# A minibinder on the strand and helices of a RapZ C-terminal domain

The binder covers a strand edge, its flanking loops and a neighboring helical surface on the RapZ C-terminal domain-containing protein from Oenococcus. Structures and binding effects here are all computed, not measured.

Target: MKIKVISFGYKYENMPKASFVFDLRFLKNPYWQPGMRTLSGLDQAVFDFVMSAAGSEDFYQQLKQMVGLALKLAQAKETAGGHVADEVTIAFGCTGGQHRSVAFAQRLGQDLAAEGYDAAICHRDLAKSQKREIARLKEETKA

Starting binder, 91 residues: MSLADLFEKVLRVVRFLLDDDDDDDDDDDIIKKILEALGFDPSDASIIKDDKNNVTRVFFKTPNGDTIVMAFVHFDGNFIFVGMMLLDDDD

Folding the sequences together gives this model.
């Protein structure tokens, strides 16, 4: 069983096909913090801001428990000779797909890999979103 | 109907309910309105509230026989739709 943990932005294309979808837009948006607009959830400052924001740690622990239970049940079913999906996709969304969703997807993918799952991480809209923010900042400082 | 299609529809319904001037709905009324707007009978859904963790999960079946779980949290005085998952039901 392979696991794909994907981040995406709701302002871009439709959400990816997934077995789990989580909407992080209720969490505090790092975008408005000085210096964070062009960074991403892969940068430690943004990651720490996202994970320390009110509600983030509690929500992460709850979603991880829900995902973990479903994955353990799928493994038990596969071991007993039942059929399970070849790939399980877990999707995290925020507005831009750059900060909150990237941080959560990175954390979950790393935690699942540390627990022995075959987990891969994909940040669908990160490159596009970050490029747009860099260009926007450059335009704002022009003149 | 895929999980992504259901998720997007739930988001649209939730946005519509937040724009409603009549904001006296409790959690169960919100869940009922979402299920009805999705075309499901609320009496066929199971609602499990975890008050210790401020999480509510709503289980229902699609016409295909798939089991869907909607997840809601209580956060900052609000009842918020935060996720959806498909439980594999090939038994």
């Amino acid at each position: 069983m392979k696991i794909k943990v994907i981040s995406f932005g709701y302002k871009y294309e439709n959400m990816p096909k997934a077995s789990f979808v989580f909407d992080l837009r209720f969490l505090k948006n790092p975008y408005w913090q000085p210096g964070m607009r062009t960074l991403s959830g892969l940068d430690q400052a943004v990651f720490d801001f996202v994970m320390s924001a009110a509600g983030s740690e509690d929500f992460y622990q709850q979603l991880k428990q829900m995902v973990g239970l479903a994955l353990k049940l799928a493994q038990a079913k596969e071991t007993a000779g039942g059929h399970v999906a070849d790939e399980v996709t877990i999707a995290f969304g925020c507005t831009g797909g750059q900060h909150r969703s990237v941080a959560f997807a990175q954390r979950l993918g790393q935690d699942l890999a540390a627990e022995g799952y075959d987990a891969a991480i994909c940040h669908r809209d990160l490159a596009k979103s970050q490029k747009r923010e860099i260009a926007r900042l450059k335009e704002e400082t022009k003149a | 109907m895929s999980l992504a299609d259901l998720f997007e529809k739930v988001l649209r319904v939730v946005r519509f309910l937040l724009d409603d001037d009549d904001d006296d709905d409790d959690d169960d009324d919100i869940i009922k309105k979402i299920l009805e707007a999705l075309g499901f009978d609320p009496s066929d859904a199971s609602i499990i509230k975890d008050d210790k963790n401020n999480v509510t999960r709503v289980f229902f079946k699609t016409p295909n026989g798939d089991t869907i779980v909607m997840a809601f949290v209580h956060f900052d005085g609000n009842f918020i739709f935060v996720g959806m998952m498909l439980l594999d039901d090939d038994d």

The binder's fourth strand makes backbone hydrogen bonds with target S19, V21 and D23. Its first helix lies against target M15 and V21, while its sheet covers target F26, F59, Q62 and M66. Each round changes the baseline, the best design so far. All changes are in the binder.

## The pairing strand and its neighbors

Round 1. Scoring M84→A + M85→G + D88→P suggests better binding, and this becomes the baseline. A84 keeps the backbone bond to target V21. G85 gives up methionine's packing on target F20 and M66, which binder V69 now takes over. In the following loop, P88 reaches target A70, L73 and A74, where aspartate had no steady contact. Removing bulk may let the sheet settle while proline covers a nonpolar patch, though their contributions cannot be separated.

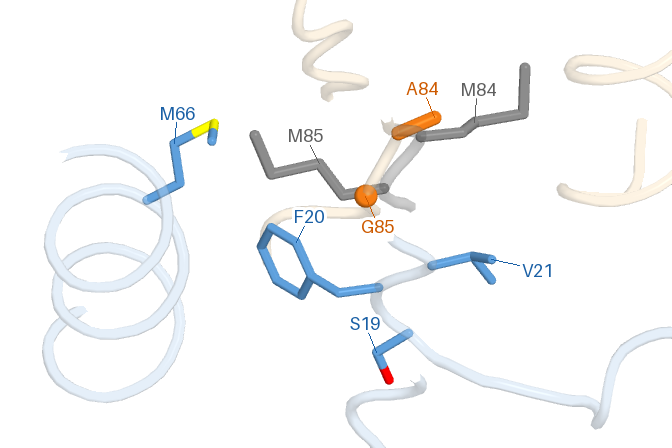
M85→G and M84→A beside target S19, F20, V21 and M66, with old side chains gray, new ones orange and target residues blue. The close-ups each come from a single predicted structure, whose polar contacts are dashed; the text follows the consensus of the predictions, so the two can differ.

Round 2. Our model estimates that V55→T + V82→L diminishes binding, so the baseline stays. On the second strand, T55 adds a hydrogen bond to target Q62. L82 keeps its backbone bond to target D23 and its packing on F26, but loses F59. Binder V73 also leaves target F26. Disturbed aromatic packing may outweigh the polar gain.

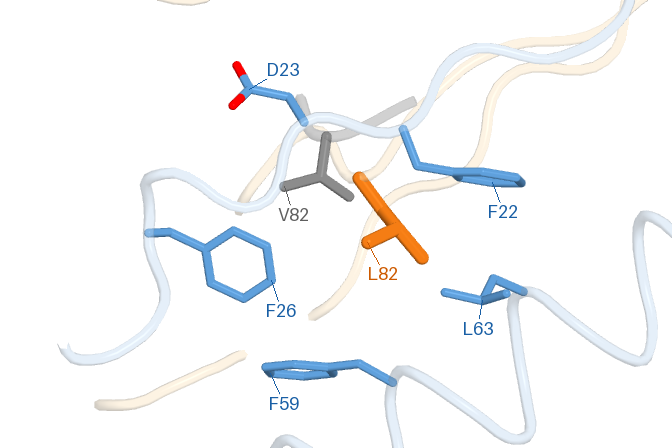
V82→L near target D23, F26 and F59.

Round 3. With L3→I + D89→S, the binder is predicted to outperform the baseline, and both are kept. In the first helix, I3 packs only on target V21, where leucine also reached S19 and F20. S89 loses a salt bridge to target K77, while binder L87 gains target L73. These mostly reduced contacts do not explain the improvement.

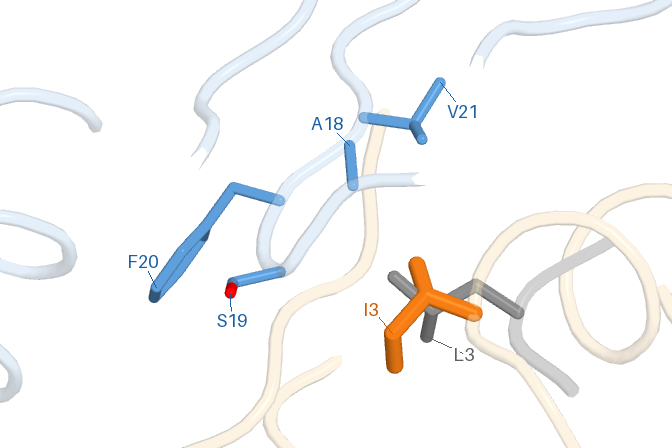
L3→I beside target S19, F20 and V21.

## The aromatic contacts and the sheet

Round 4. For F7→Y + V82→I, the binding outlook is likely strongly negative, and neither is kept. In the first helix, Y7 hydrogen-bonds to target Y10 and D23 but loses phenylalanine's packing on V21. I82 retains valine's contacts, while binder V73 loses target F59. The hydroxyl may pull the ring off its nonpolar seat, or the larger isoleucine may crowd its neighbor.

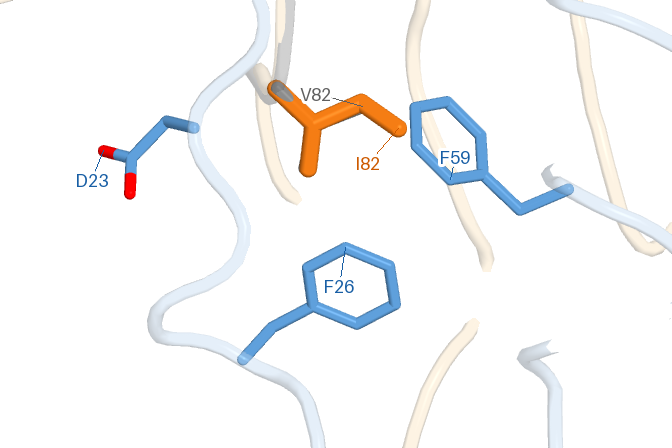
V82→I near target D23, F26 and F59.

Round 5. Scoring F7→L + L87→R suggests much poorer binding, and the baseline holds. L7 packs on target S19 and V21, abandoning M15 and D23. R87 still lies on target L69, A70 and L73, but brings a charge to that nonpolar patch. Binder K52 and N54 lose their polar links to target D58. Both the smaller helix residue and the charge are plausible costs.

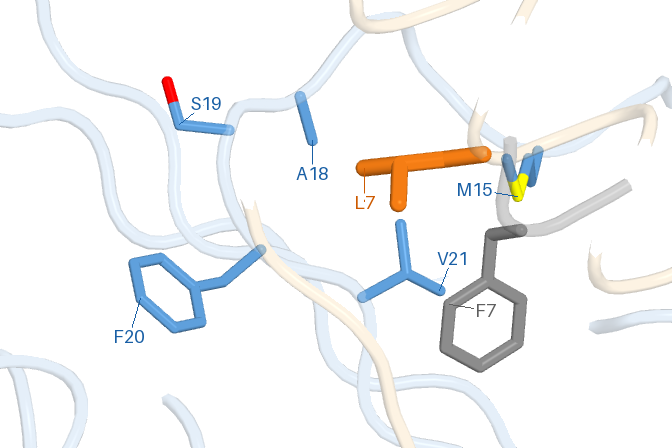
F7→L near target M15, S19 and V21, with the old binder laid onto the new pose.

Round 6. The model estimates that V82→H + L86→F sharply diminishes binding, so both are dropped. Both positions keep their backbone bonds. H82 packs on target F22 and F26 instead of F26 and F59, and the links to target D58 vanish again. All three larger replacements for V82 have accompanied predicted losses, hinting at a tight site, although none was tested alone.

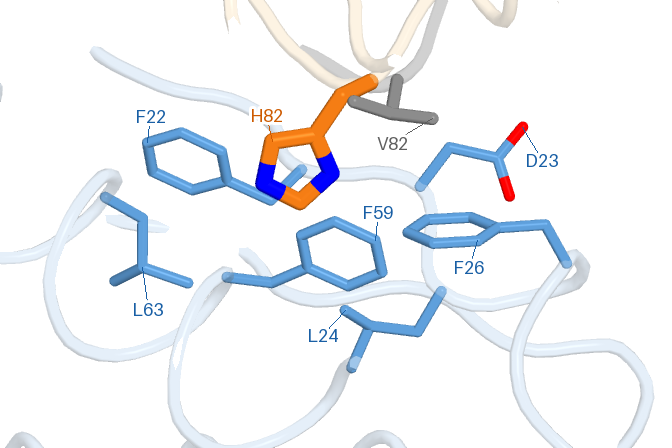
V82→H among target F22, D23, F26 and F59.

Round 7. With D5→E + V55→I + M70→F, the binder is predicted to perform like the baseline, which stays. Positions 5 and 70 have no steady target contact before or after. I55 extends valine's packing from target Q62 to D58 and F59, but binder N54 loses its hydrogen bond to D58. The gain and loss may cancel.

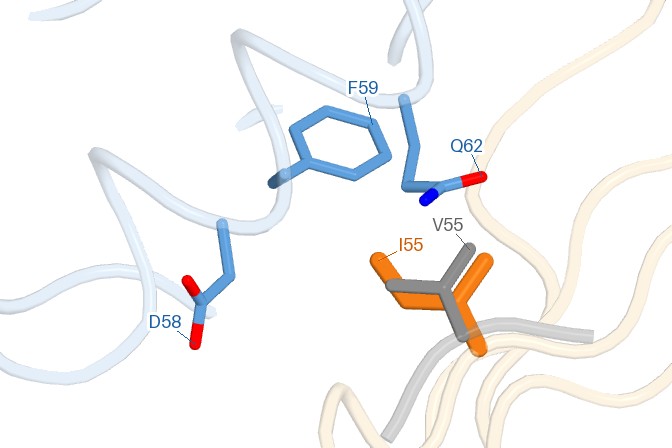
V55→I beside target D58, F59 and Q62.

## The first helix and the helical face

Round 8. For A4→P + L11→S, the binding outlook is likely positive, and the pair enters the baseline. P4 packs on target M15 as alanine did, and position 11 remains without steady contact. Binder I3 gains target F20, and binder E8 regains target M15. Proline is often comfortable in a helix's first turn and may help position this one, though S11 could also contribute.

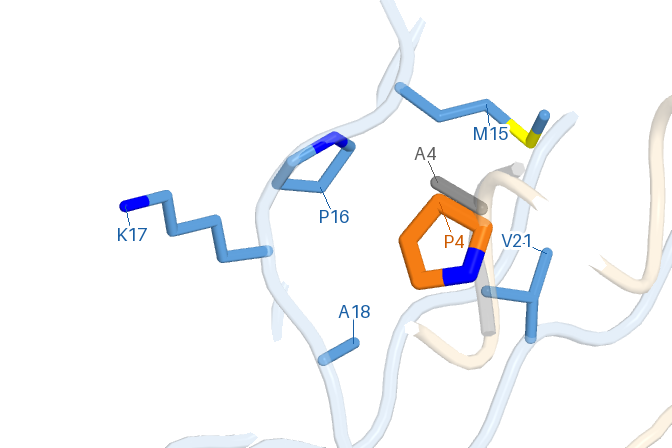
A4→P near target M15, P16 and V21.

Round 9. Scoring L86→H + D91→N suggests essentially unchanged binding, and neither is adopted. H86 preserves the bond to target S19, which uses the backbone and so needs no particular side chain. At the binder's tip, N91 only grazes target K77, as aspartate did.

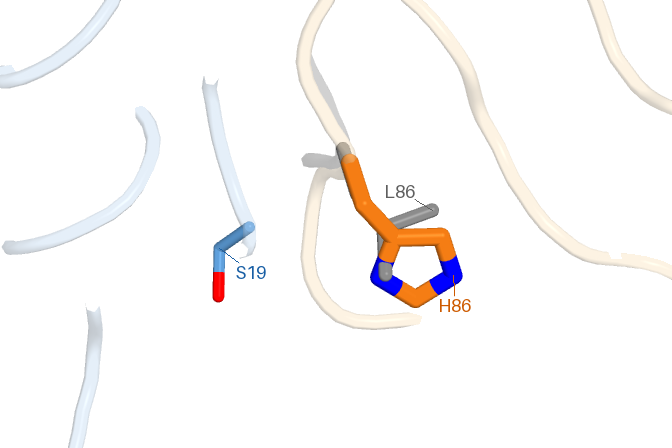
L86→H beside target S19.

Round 10. Our model estimates that E8→D + R57→N leaves binding about the same, so the baseline remains. The shorter D8 hardly reaches target M15. On the second strand, N57 keeps arginine's packing on target M66 but loses its hydrogen bond to Q62. Neither lost contact appears essential here.

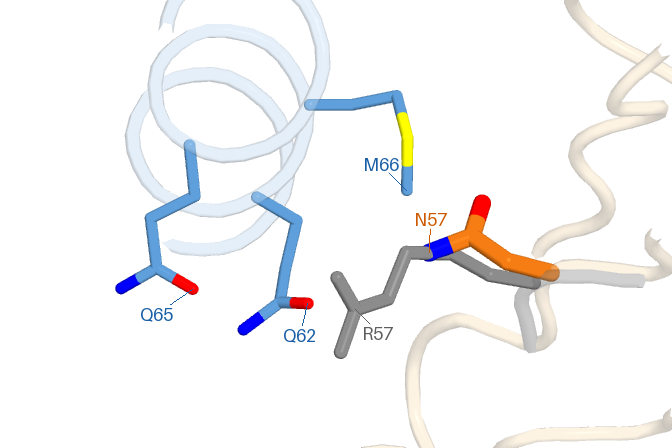
R57→N near target Q62, Q65 and M66.

Round 11. With L87→I + D90→P, the binder is predicted to outperform the baseline, and both carry forward. I87 covers target L69 and A70 as leucine did. Position 90 shifts from brushing target L73 to brushing K77, and binder D91 gains a backbone hydrogen bond to K77. Isoleucine favors strands and proline restricts the backbone, so either may steady the tail.

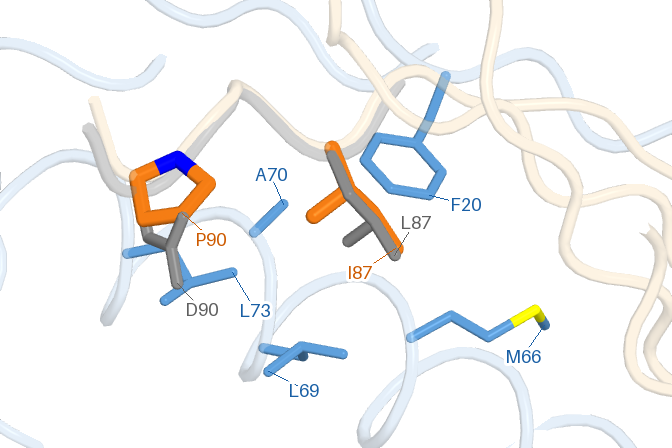
L87→I and D90→P near target L69, A70 and L73.

Round 12. For R57→L + L86→H, the binding outlook is likely negative, and the baseline stands. H86 keeps its backbone bond. L57 packs on target M66 without bonding to Q62, while binder V69 loses target F20 and binder A71 loses M66. Since H86 was tolerated earlier, L57 is the likelier cause. The missing hydrogen bond is an insufficient explanation, because N57 lacked it too.

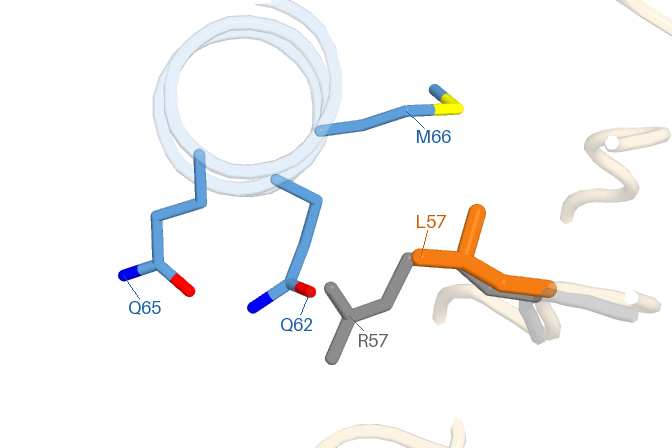
R57→L near target Q62, Q65 and M66.

## Along the strand edge

Round 13. Scoring I3→L + I80→V + S89→N suggests much poorer binding, and none is retained. L3 contacts target S19, F20 and V21, as isoleucine now does. V80 loses a marginal contact with target F26, and N89, like serine, skims K77. Elsewhere, binder P4, E8 and P88 lose target V21, M15 and L73, respectively. The interface seems to loosen at both ends, but the local contacts do not reveal why.

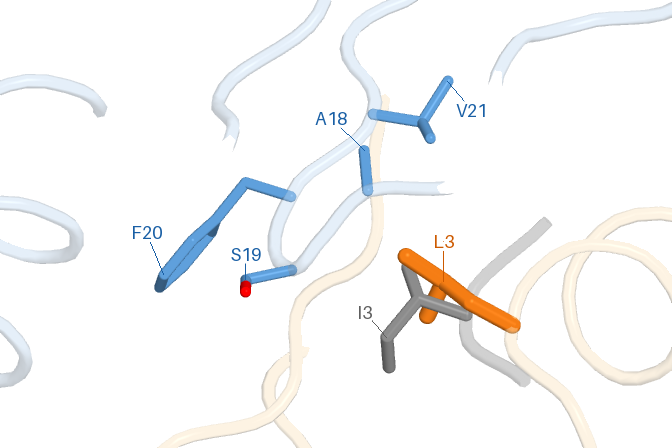
I3→L beside target S19, F20 and V21.

Round 14. The model estimates that F60→V + L86→H makes little difference to binding, leaving the baseline in place. Position 60, on the second strand, has no steady target contact with either residue. H86 again holds target S19 through its backbone, supporting tolerance for histidine here.

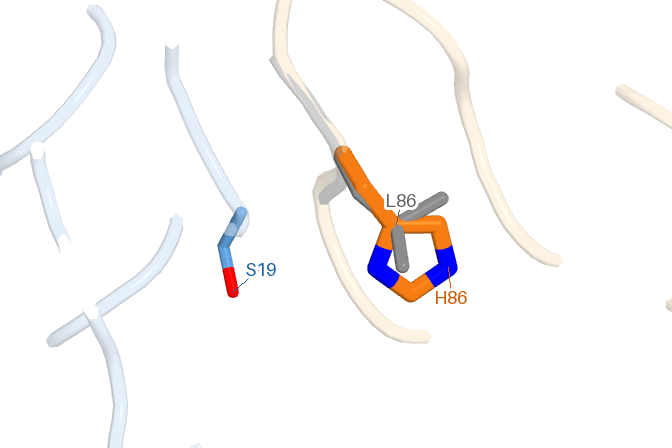
L86→H next to target S19.

Round 15. With P4→V + L86→P, the binder is predicted to underperform the baseline, so both are discarded. V4 keeps target M15 but loses V21, and binder I3 loses target F20 and V21. P86 packs on target S19 and F20, but the backbone bond to S19 disappears. Proline lacks an amide hydrogen and suits strand pairing poorly, which may contribute alongside the helix's lost packing.

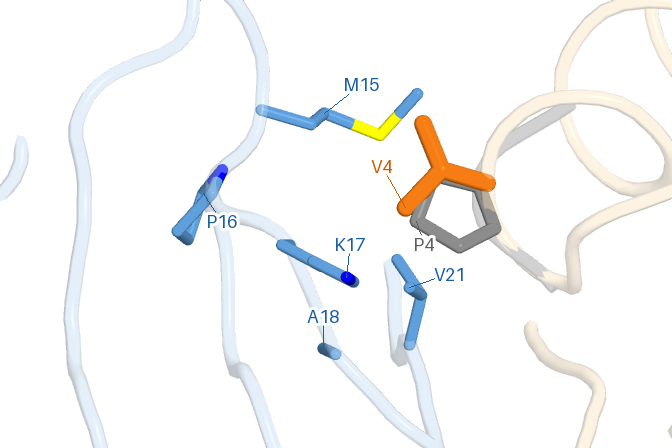
P4→V near target M15, P16 and V21.

Round 16. For G85→R + P88→D, the binding outlook is likely strongly negative, and the baseline is unchanged. The model cannot place this variant reliably, so its contacts are unknown. G85 lay lightly against target S19 and F20, where arginine may not fit. Aspartate also removes the proline that covered target A70, L73 and A74.

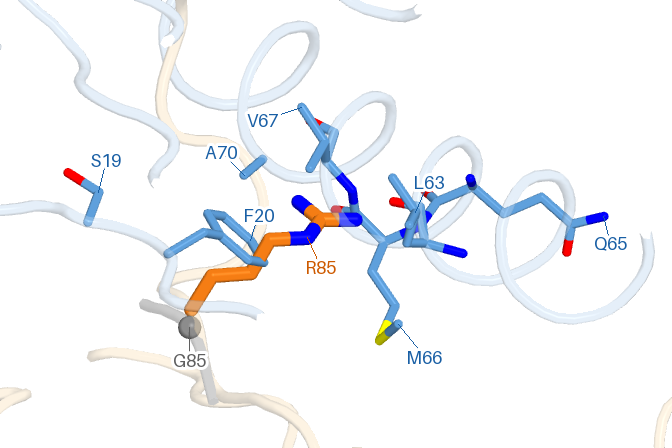
G85→R near target S19, F20 and M66, with the variant laid onto the earlier design's pose.

Round 17. Scoring I3→R + P4→A suggests much poorer binding, and neither is kept. R3 packs on target A18 and S19, leaving the nonpolar F20 and V21. A4 only brushes the target loop from M15 to A18, where proline packed on M15 and V21. The helix appears to lose its hydrophobic hold.

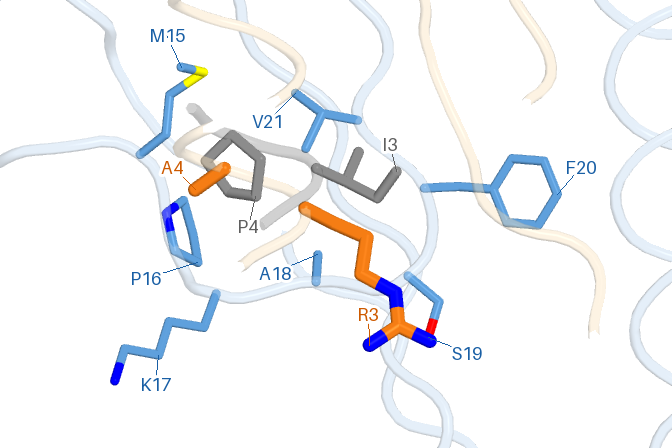
I3→R and P4→A along target M15 through V21.

Round 18. Our model estimates that G83→V + G85→S greatly diminishes binding, and both are set aside. No trustworthy pose emerges. The glycines lay lightly against the target strand, G83 by V21 and F22, and G85 by S19 and F20. Added side chains may obstruct the close approach of the sheets.

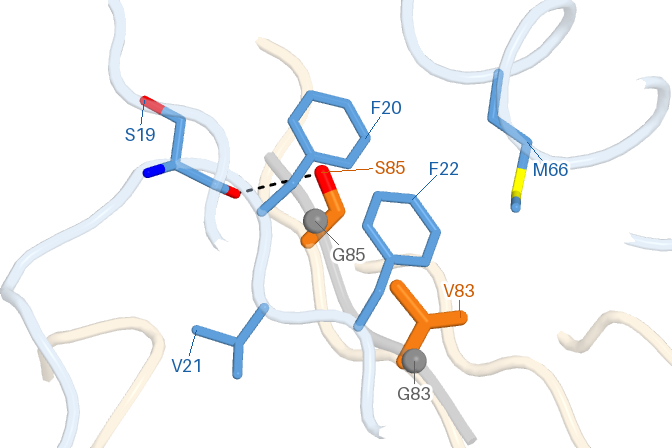
G83→V and G85→S along target S19 through F22, with M66 nearby.

## What this surface favors

The best design comes from round 11 and carries the changes from rounds 1, 3, 8 and 11. Its interface is modelled confidently, and its predicted binding is far better than the start's.

Final binder: MSIPDLFEKVSRVVRFLLDDDDDDDDDDDIIKKILEALGFDPSDASIIKDDKNNVTRVFFKTPNGDTIVMAFVHFDGNFIFVGAGLIPSPD

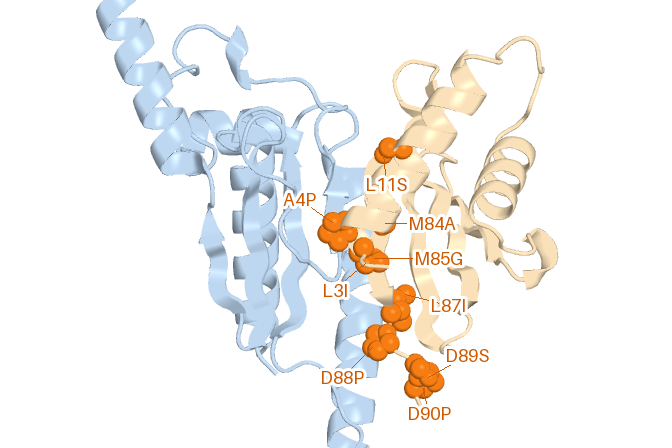
The final complex, with the target pale blue, the binder pale orange and side chains that differ from the start as orange spheres.

The predictions favor strand pairing from binder positions 82, 84 and 86 to target D23, V21 and S19, with glycines at 83 and 85 between them. Position 86 tolerates leucine or histidine, whereas proline breaks its bond. Compact binder V82, alongside V73 and F75, suits the aromatic patch of target F26 and F59.

On one side, the favored binder residues are nonpolar I3, P4 and F7, covering target M15, F20 and V21. On the other, binder V69 covers target F20 and M66, while I87 and P88 cover the patch formed by target L69, A70, L73 and A74. At the rim, binder K52 and N54 engage target D58, and position 57 tolerates polar arginine or asparagine.

The predictions argue against enlarging 82, 83 or 85, charging 3, 87 or 88, and trading nonpolar packing for extra hydrogen bonds. Because the changes came in groups, these preferences remain inferences for any single position.